# Editing a nanobody against a bacterial glyoxalase family protein

The target is a bacterial protein of the glyoxalase/bleomycin resistance/extradiol dioxygenase family.

Target sequence: MEKLKPYLMFNGDCEEAVNFYKTCFNGEIAILRRYGDSPMEVPETQKNKILHVELQFWGGSILASDQMDSAESSKTANSSIQLSLGFEDPLKMEKTFNCLKQDGQVTMELKEQFWGEKFGMLTDKFGIKWMFNCPKKESA

Starting nanobody: QVQLVESGGGLVQVGGSLRLSCVVSGSTFIYDIVGWYRQAPGKRREMVADIFIFDMTNYAGSVKGRFTISRDNAKKTSYLQMNNVKPEDTGVYYCRLWDGEDYWGQGTQVTVSS

The site includes target strand residues Y7, M9, R33, L51, H52 and L63, helical Y35 and D37, and a loop spanning S38 to E41. Numbering is sequential along each chain, not by an antibody scheme.

All structures and outcomes here are computed predictions, not laboratory measurements. Each mutant edits the working design, the best binder so far.

## 1. I53L+N58D+R96K

Q: Binder I53 touches target Y7, N58 grazes target M40, E41 and M68, and R96 meets target P39. What does I53L+N58D+R96K do?

A: Predicted affinity holds about level, so the starting design stays. L53 and K96 keep their partners, while D58 touches target M40 and hydrogen-bonds to E41's backbone. Binder Y31 gains a backbone bond to target R33, but binder F52 loses target M40, perhaps offsetting the gains.

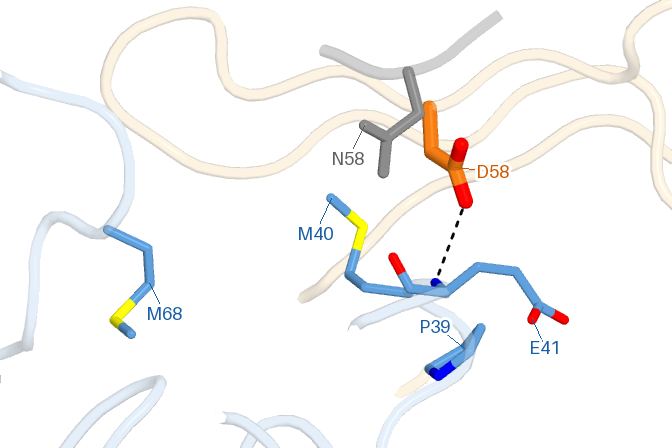
N58D, old side chain gray and new orange, with target P39, M40, E41 and M68 in blue. These views use one predicted model apiece and draw its polar contacts as dashes; a bond that most other predictions lack is treated as absent in the text.

## 2. Y31F+I33R+R96K

Q: Binder Y31 lies against target Y7, H52 and L63, I33 against target P39, M40 and L51, and R96 against target P39. How does Y31F+I33R+R96K fare?

A: Predicted affinity falls sharply, and the binder cannot be placed reliably. Arginine's charge among nonpolar side chains is a plausible cause, though no edit is isolated.

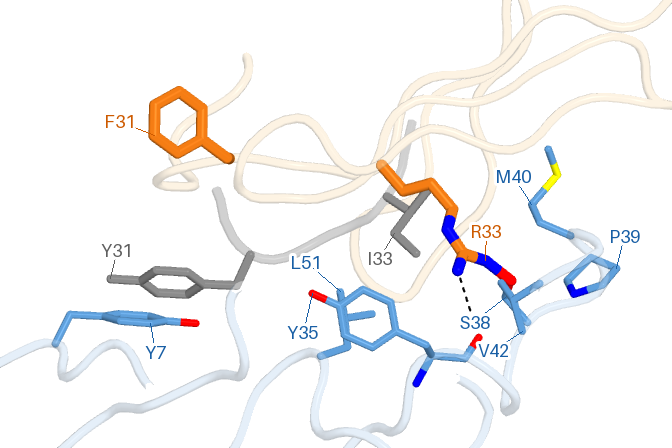
I33R and Y31F with target Y7, P39, M40 and L51.

## 3. T28D+I33V

Q: Binder T28 has no lasting target contact, while I33 touches target P39, M40 and L51. What follows from T28D+I33V?

A: Predicted affinity rises, and this becomes the working design. V33 keeps target P39 and M40, and binder Y31 gains a backbone hydrogen bond to target R33. The smaller valine may let the loop settle, but T28D could also contribute.

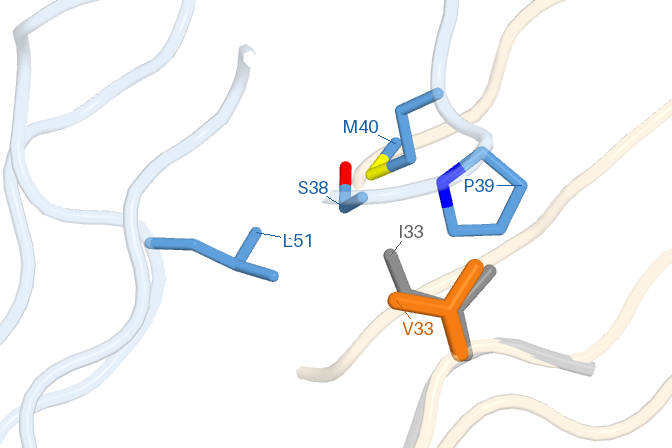
I33V with target S38, P39, M40 and L51.

## 4. Y31L+W98Y+G100S

Q: Binder Y31 contacts target Y7, H52, L63 and R33. Binder W98 covers target R33 and D37 to P39, and G100 grazes target R33. What does Y31L+W98Y+G100S do?

A: Predicted affinity falls steeply, leaving no trustworthy pose. Shrinking two large aromatic residues probably removes important packing.

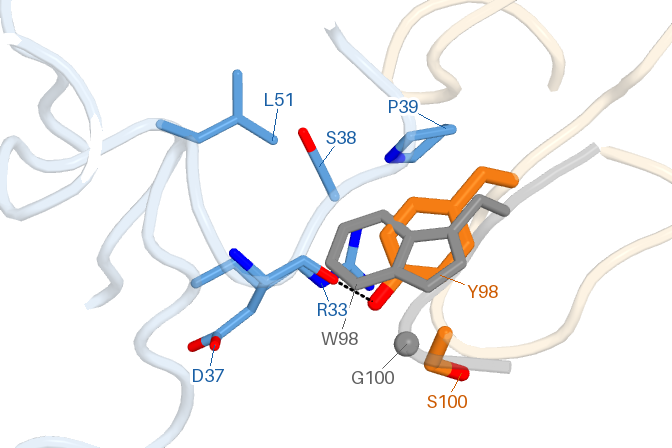
W98Y and G100S with target R33, D37, S38, P39 and L51.

## 5. Y31K+D50E

Q: Binder Y31 has those same partners, and D50 touches target M40. What happens with Y31K+D50E?

A: Predicted affinity falls. K31 keeps only target H52, and binder D32 loses its salt bridge to target R33, although E50 adds a hydrogen bond to target E41's backbone. Flexible, charged lysine probably replaces a flat ring poorly.

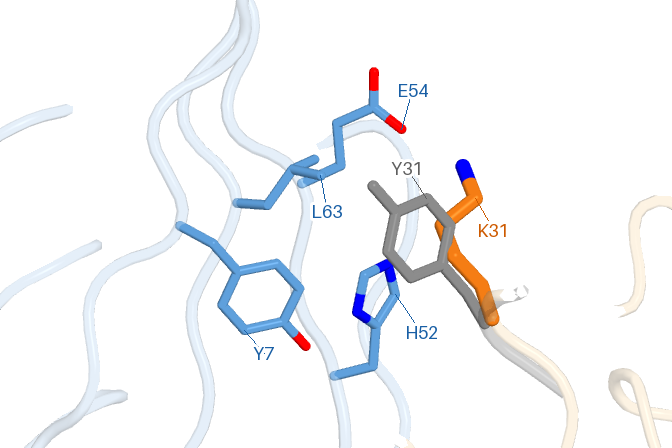
Y31K with target Y7, H52, E54 and L63.

## 6. I53L+D55G+D99S

Q: Binder I53 touches target Y7, D55 has no steady partner, and D99 makes a backbone hydrogen bond to target R33. How does I53L+D55G+D99S fare?

A: Predicted affinity rises, and all three edits carry forward. S99 keeps the bond, L53 only grazes Y7, and G55 stays free. Binder M56 trades target M68 for Y35, binder N58 gains target M40 and E41, and binder D50 loosens from M40. Glycine's flexibility may permit this rearrangement, but the credit cannot be divided.

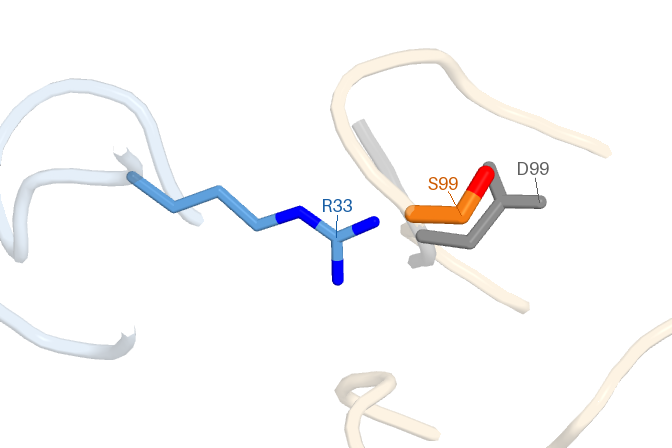
D99S with target R33.

## 7. T57V+E101K

Q: Binder T57 brushes target M40, and E101 has no steady partner. What does T57V+E101K do?

A: Predicted affinity rises, giving a new working design. V57 still only brushes M40 and K101 finds no partner, so the contacts do not explain the gain.

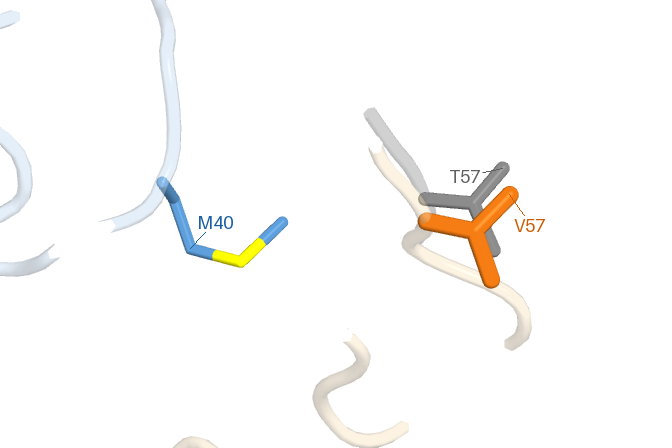
T57V with target M40.

## 8. Y31T+D50M+W98L

Q: Binder Y31 sits on the target's Y7 patch, and D50 grazes target P39 and M40. Binder W98 spans target R33, D37 to P39 and L51, hydrogen-bonding to D37's backbone. What follows from Y31T+D50M+W98L?

A: Predicted affinity falls sharply, with no dependable placement. Losing both rings is the likely reason, and leucine's side chain cannot donate a hydrogen bond.

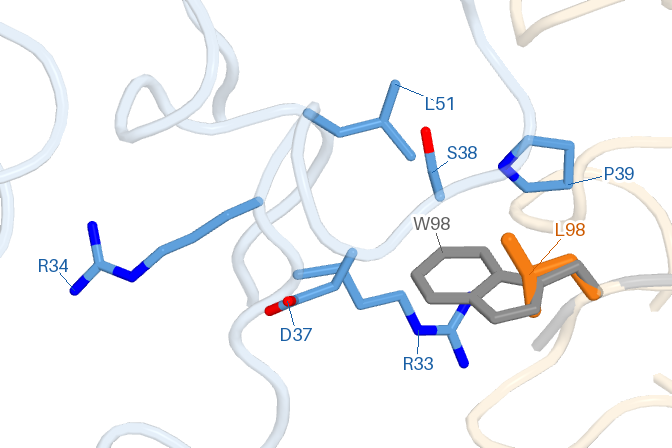
W98L, laid onto the earlier design's pose, with target R33, D37, P39 and L51.

## 9. V33I+F52I

Q: Binder V33 touches target P39 and M40, and F52 touches target L51. How does V33I+F52I fare?

A: There is a large fall in predicted affinity. Partners swap: binder I33 meets L51 and I52 meets M40. Binder M56 and N58 lose packing against target Y35 and E41, respectively. Shape appears to matter here, beyond being nonpolar.

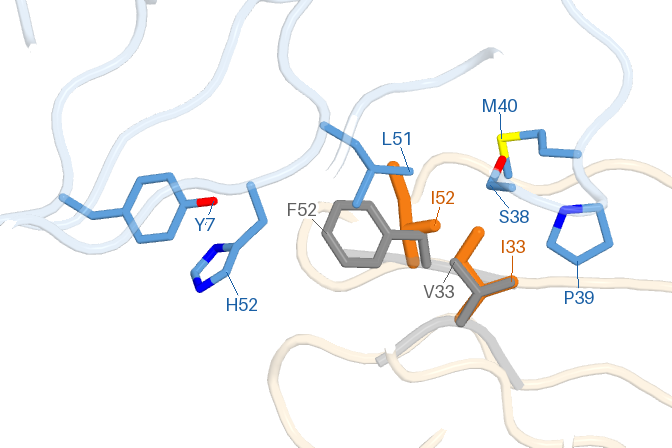
V33I and F52I with target P39, M40, L51 and H52.

## 10. I30A+I51L

Q: Binder I30 has no steady partner, and I51 only skims target M40. What does I30A+I51L do?

A: Predicted affinity falls steeply. Neither new residue holds the target, but contacts shift nearby: binder V33 loses target M40, binder F52 trades target L51 for P39, and binder N58 loses its bond to target E41. The isoleucines may support the binding loops from within.

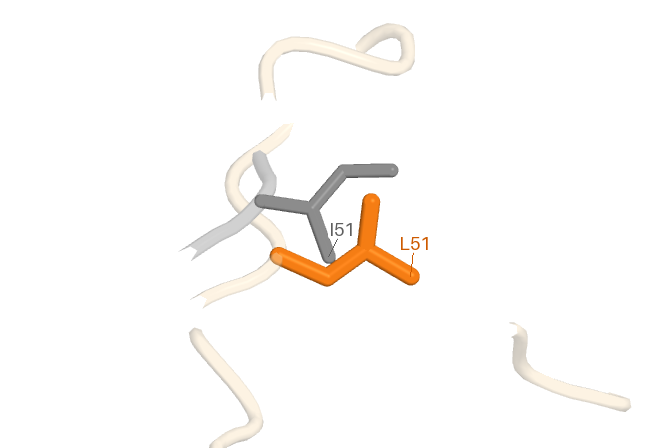
Binder edit I51L, with no target residue close enough to draw.

## 11. V33F+G100D

Q: Binder V33 rests on target P39 and M40, and G100 grazes target R33. What happens with V33F+G100D?

A: Predicted affinity falls sharply, and the pose becomes uncertain. Phenylalanine may be too bulky for valine's space, though replacing glycine could also strain CDR3.

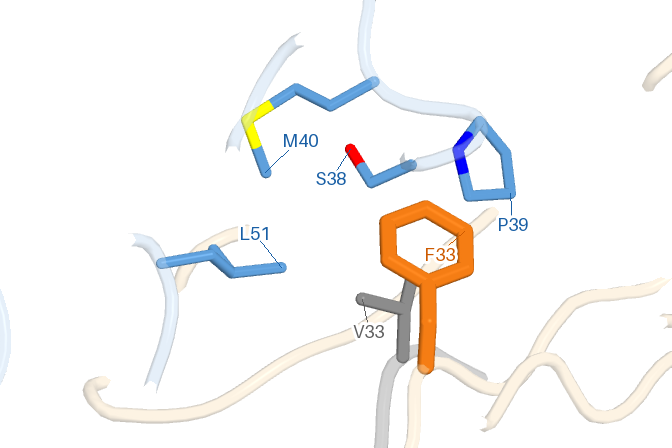
V33F with target S38, P39, M40 and L51.

## 12. V33K+W98Y

Q: Binder V33 and W98 both touch target P39, and W98 bonds to target D37's backbone. How does V33K+W98Y fare?

A: The fall in predicted affinity is large, and no reliable complex emerges. Lysine brings charge to a nonpolar patch, and tyrosine may not reproduce tryptophan's fit. Either could be responsible.

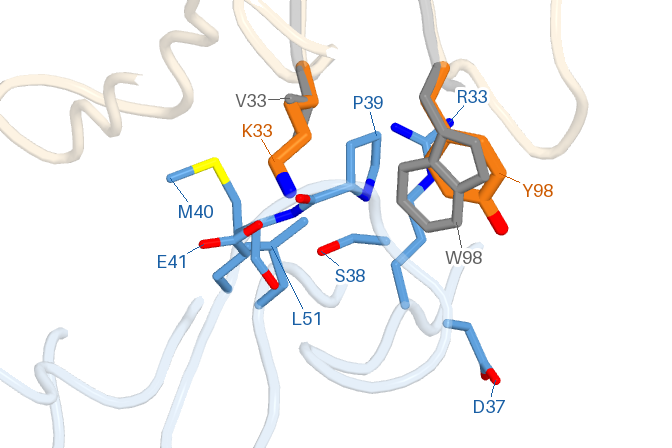
W98Y and V33K, laid onto the earlier design's pose, with target R33, D37, P39 and M40.

## 13. R96S+S99A

Q: Binder R96 leans on target P39, and S99 makes a backbone hydrogen bond to target R33. What does R96S+S99A do?

A: Predicted affinity falls. S96 loses contact, and A99 merely grazes R33. Serine is probably too short to reach P39. Alanine can still form backbone bonds, so the lost bond suggests a loop shift.

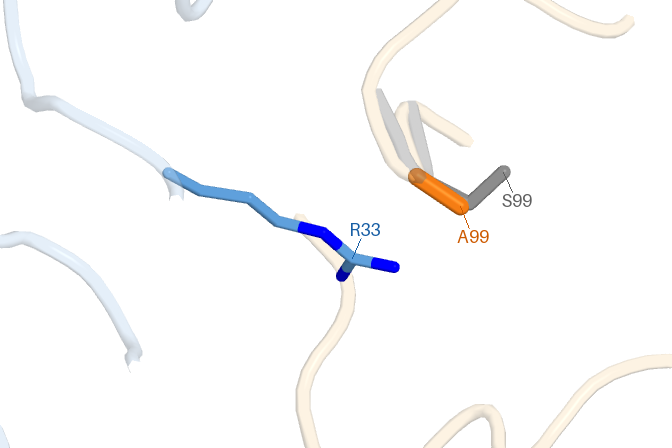
S99A with target R33.

## 14. Y31F+S99R

Q: Binder Y31 and S99 each make a backbone hydrogen bond to target R33, and Y31 also covers target Y7, H52 and L63. What follows from Y31F+S99R?

A: Predicted affinity falls. F31 keeps the packing but loses its bond. R99 keeps its bond but puts positive charge beside target R33, probably causing repulsion.

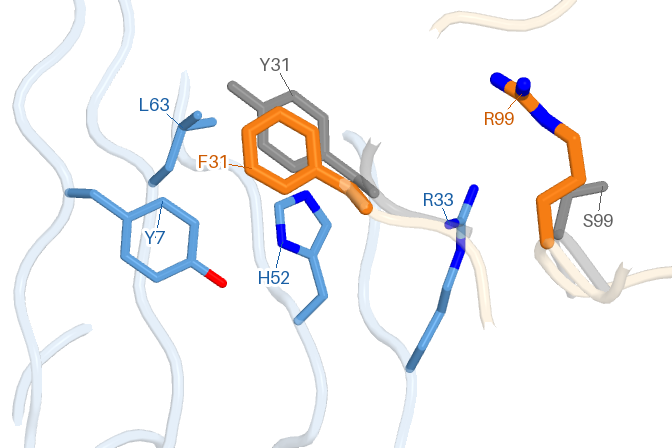
Y31F and S99R with target Y7, R33, H52 and L63.

## 15. Y31H+F54I+N58R

Q: Binder Y31 covers the target's Y7 patch, F54 touches target Y7 and M9, and N58 bonds to target E41's backbone. How does Y31H+F54I+N58R fare?

A: Predicted affinity falls a long way. H31 and R58 preserve the earlier contacts, but I54 loses both partners. That points to the missing phenyl ring, although F54I is not tested alone.

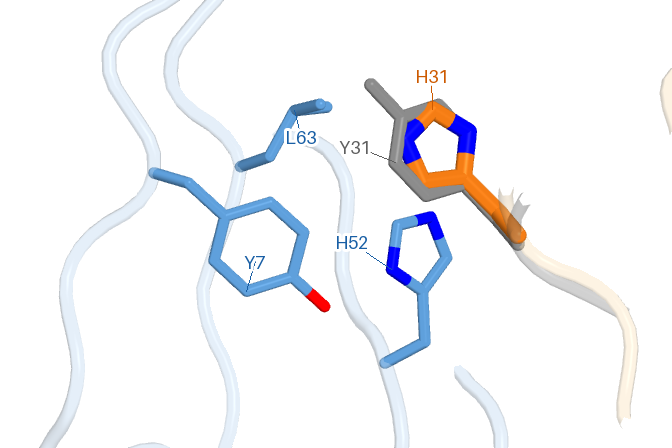
Y31H with target Y7, H52 and L63.

## 16. D32Q+M56S+S99K

Q: Binder D32 forms a salt bridge with target R33, S99 makes a backbone bond to it, and M56 touches target Y35 and M40. What does D32Q+M56S+S99K do?

A: Predicted affinity falls sharply, with no credible pose. Glutamine cannot form the salt bridge, lysine may repel R33, and serine offers little packing. All three could contribute.

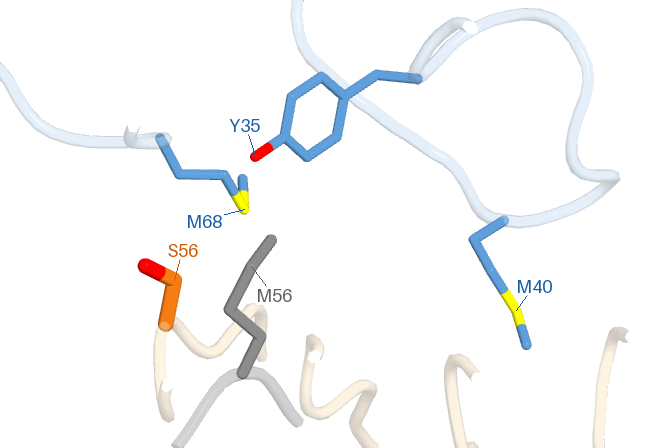
M56S with target Y35, M40 and M68.

## What this target wants

The best design is mutant 7, which accumulates T28D+I33V+I53L+D55G+T57V+D99S+E101K. Its predicted affinity is far above the start's, and its interface is modelled with moderate confidence.

Final sequence: QVQLVESGGGLVQVGGSLRLSCVVSGSDFIYDVVGWYRQAPGKRREMVADIFLFGMVNYAGSVKGRFTISRDNAKKTSYLQMNNVKPEDTGVYYCRLWSGKDYWGQGTQVTVSS

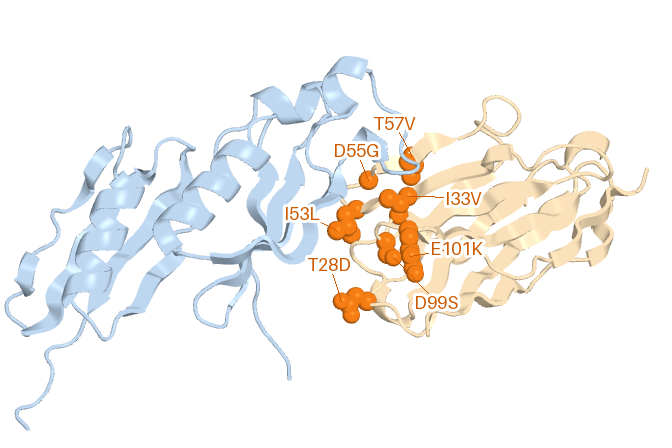
The final complex, target pale blue and binder pale orange, with side chains that differ from the start as orange spheres.

Every mutant combines edits, so preferences at single positions are inferences. The predictions favor aromatic binder residues: Y31 on target Y7, H52 and L63; F52 on target L51; F54 on target Y7 and M9; and W98 across target R33, D37 to P39 and L51.

Around target R33, they favor an acid at binder position 32 and a small, neutral serine at 99. Target P39 and M40 suit compact, nonpolar binder V33. Long side chains at binder 56 and 96 reach target Y35 and P39, respectively, and polar binder N58 bonds to target E41's backbone.

The predictions disfavor shrinking the aromatics, placing charge or bulk at binder 33, adding positive charge at binder 99, and changing binder I30 and I51 together, even though that pair scarcely meets the target.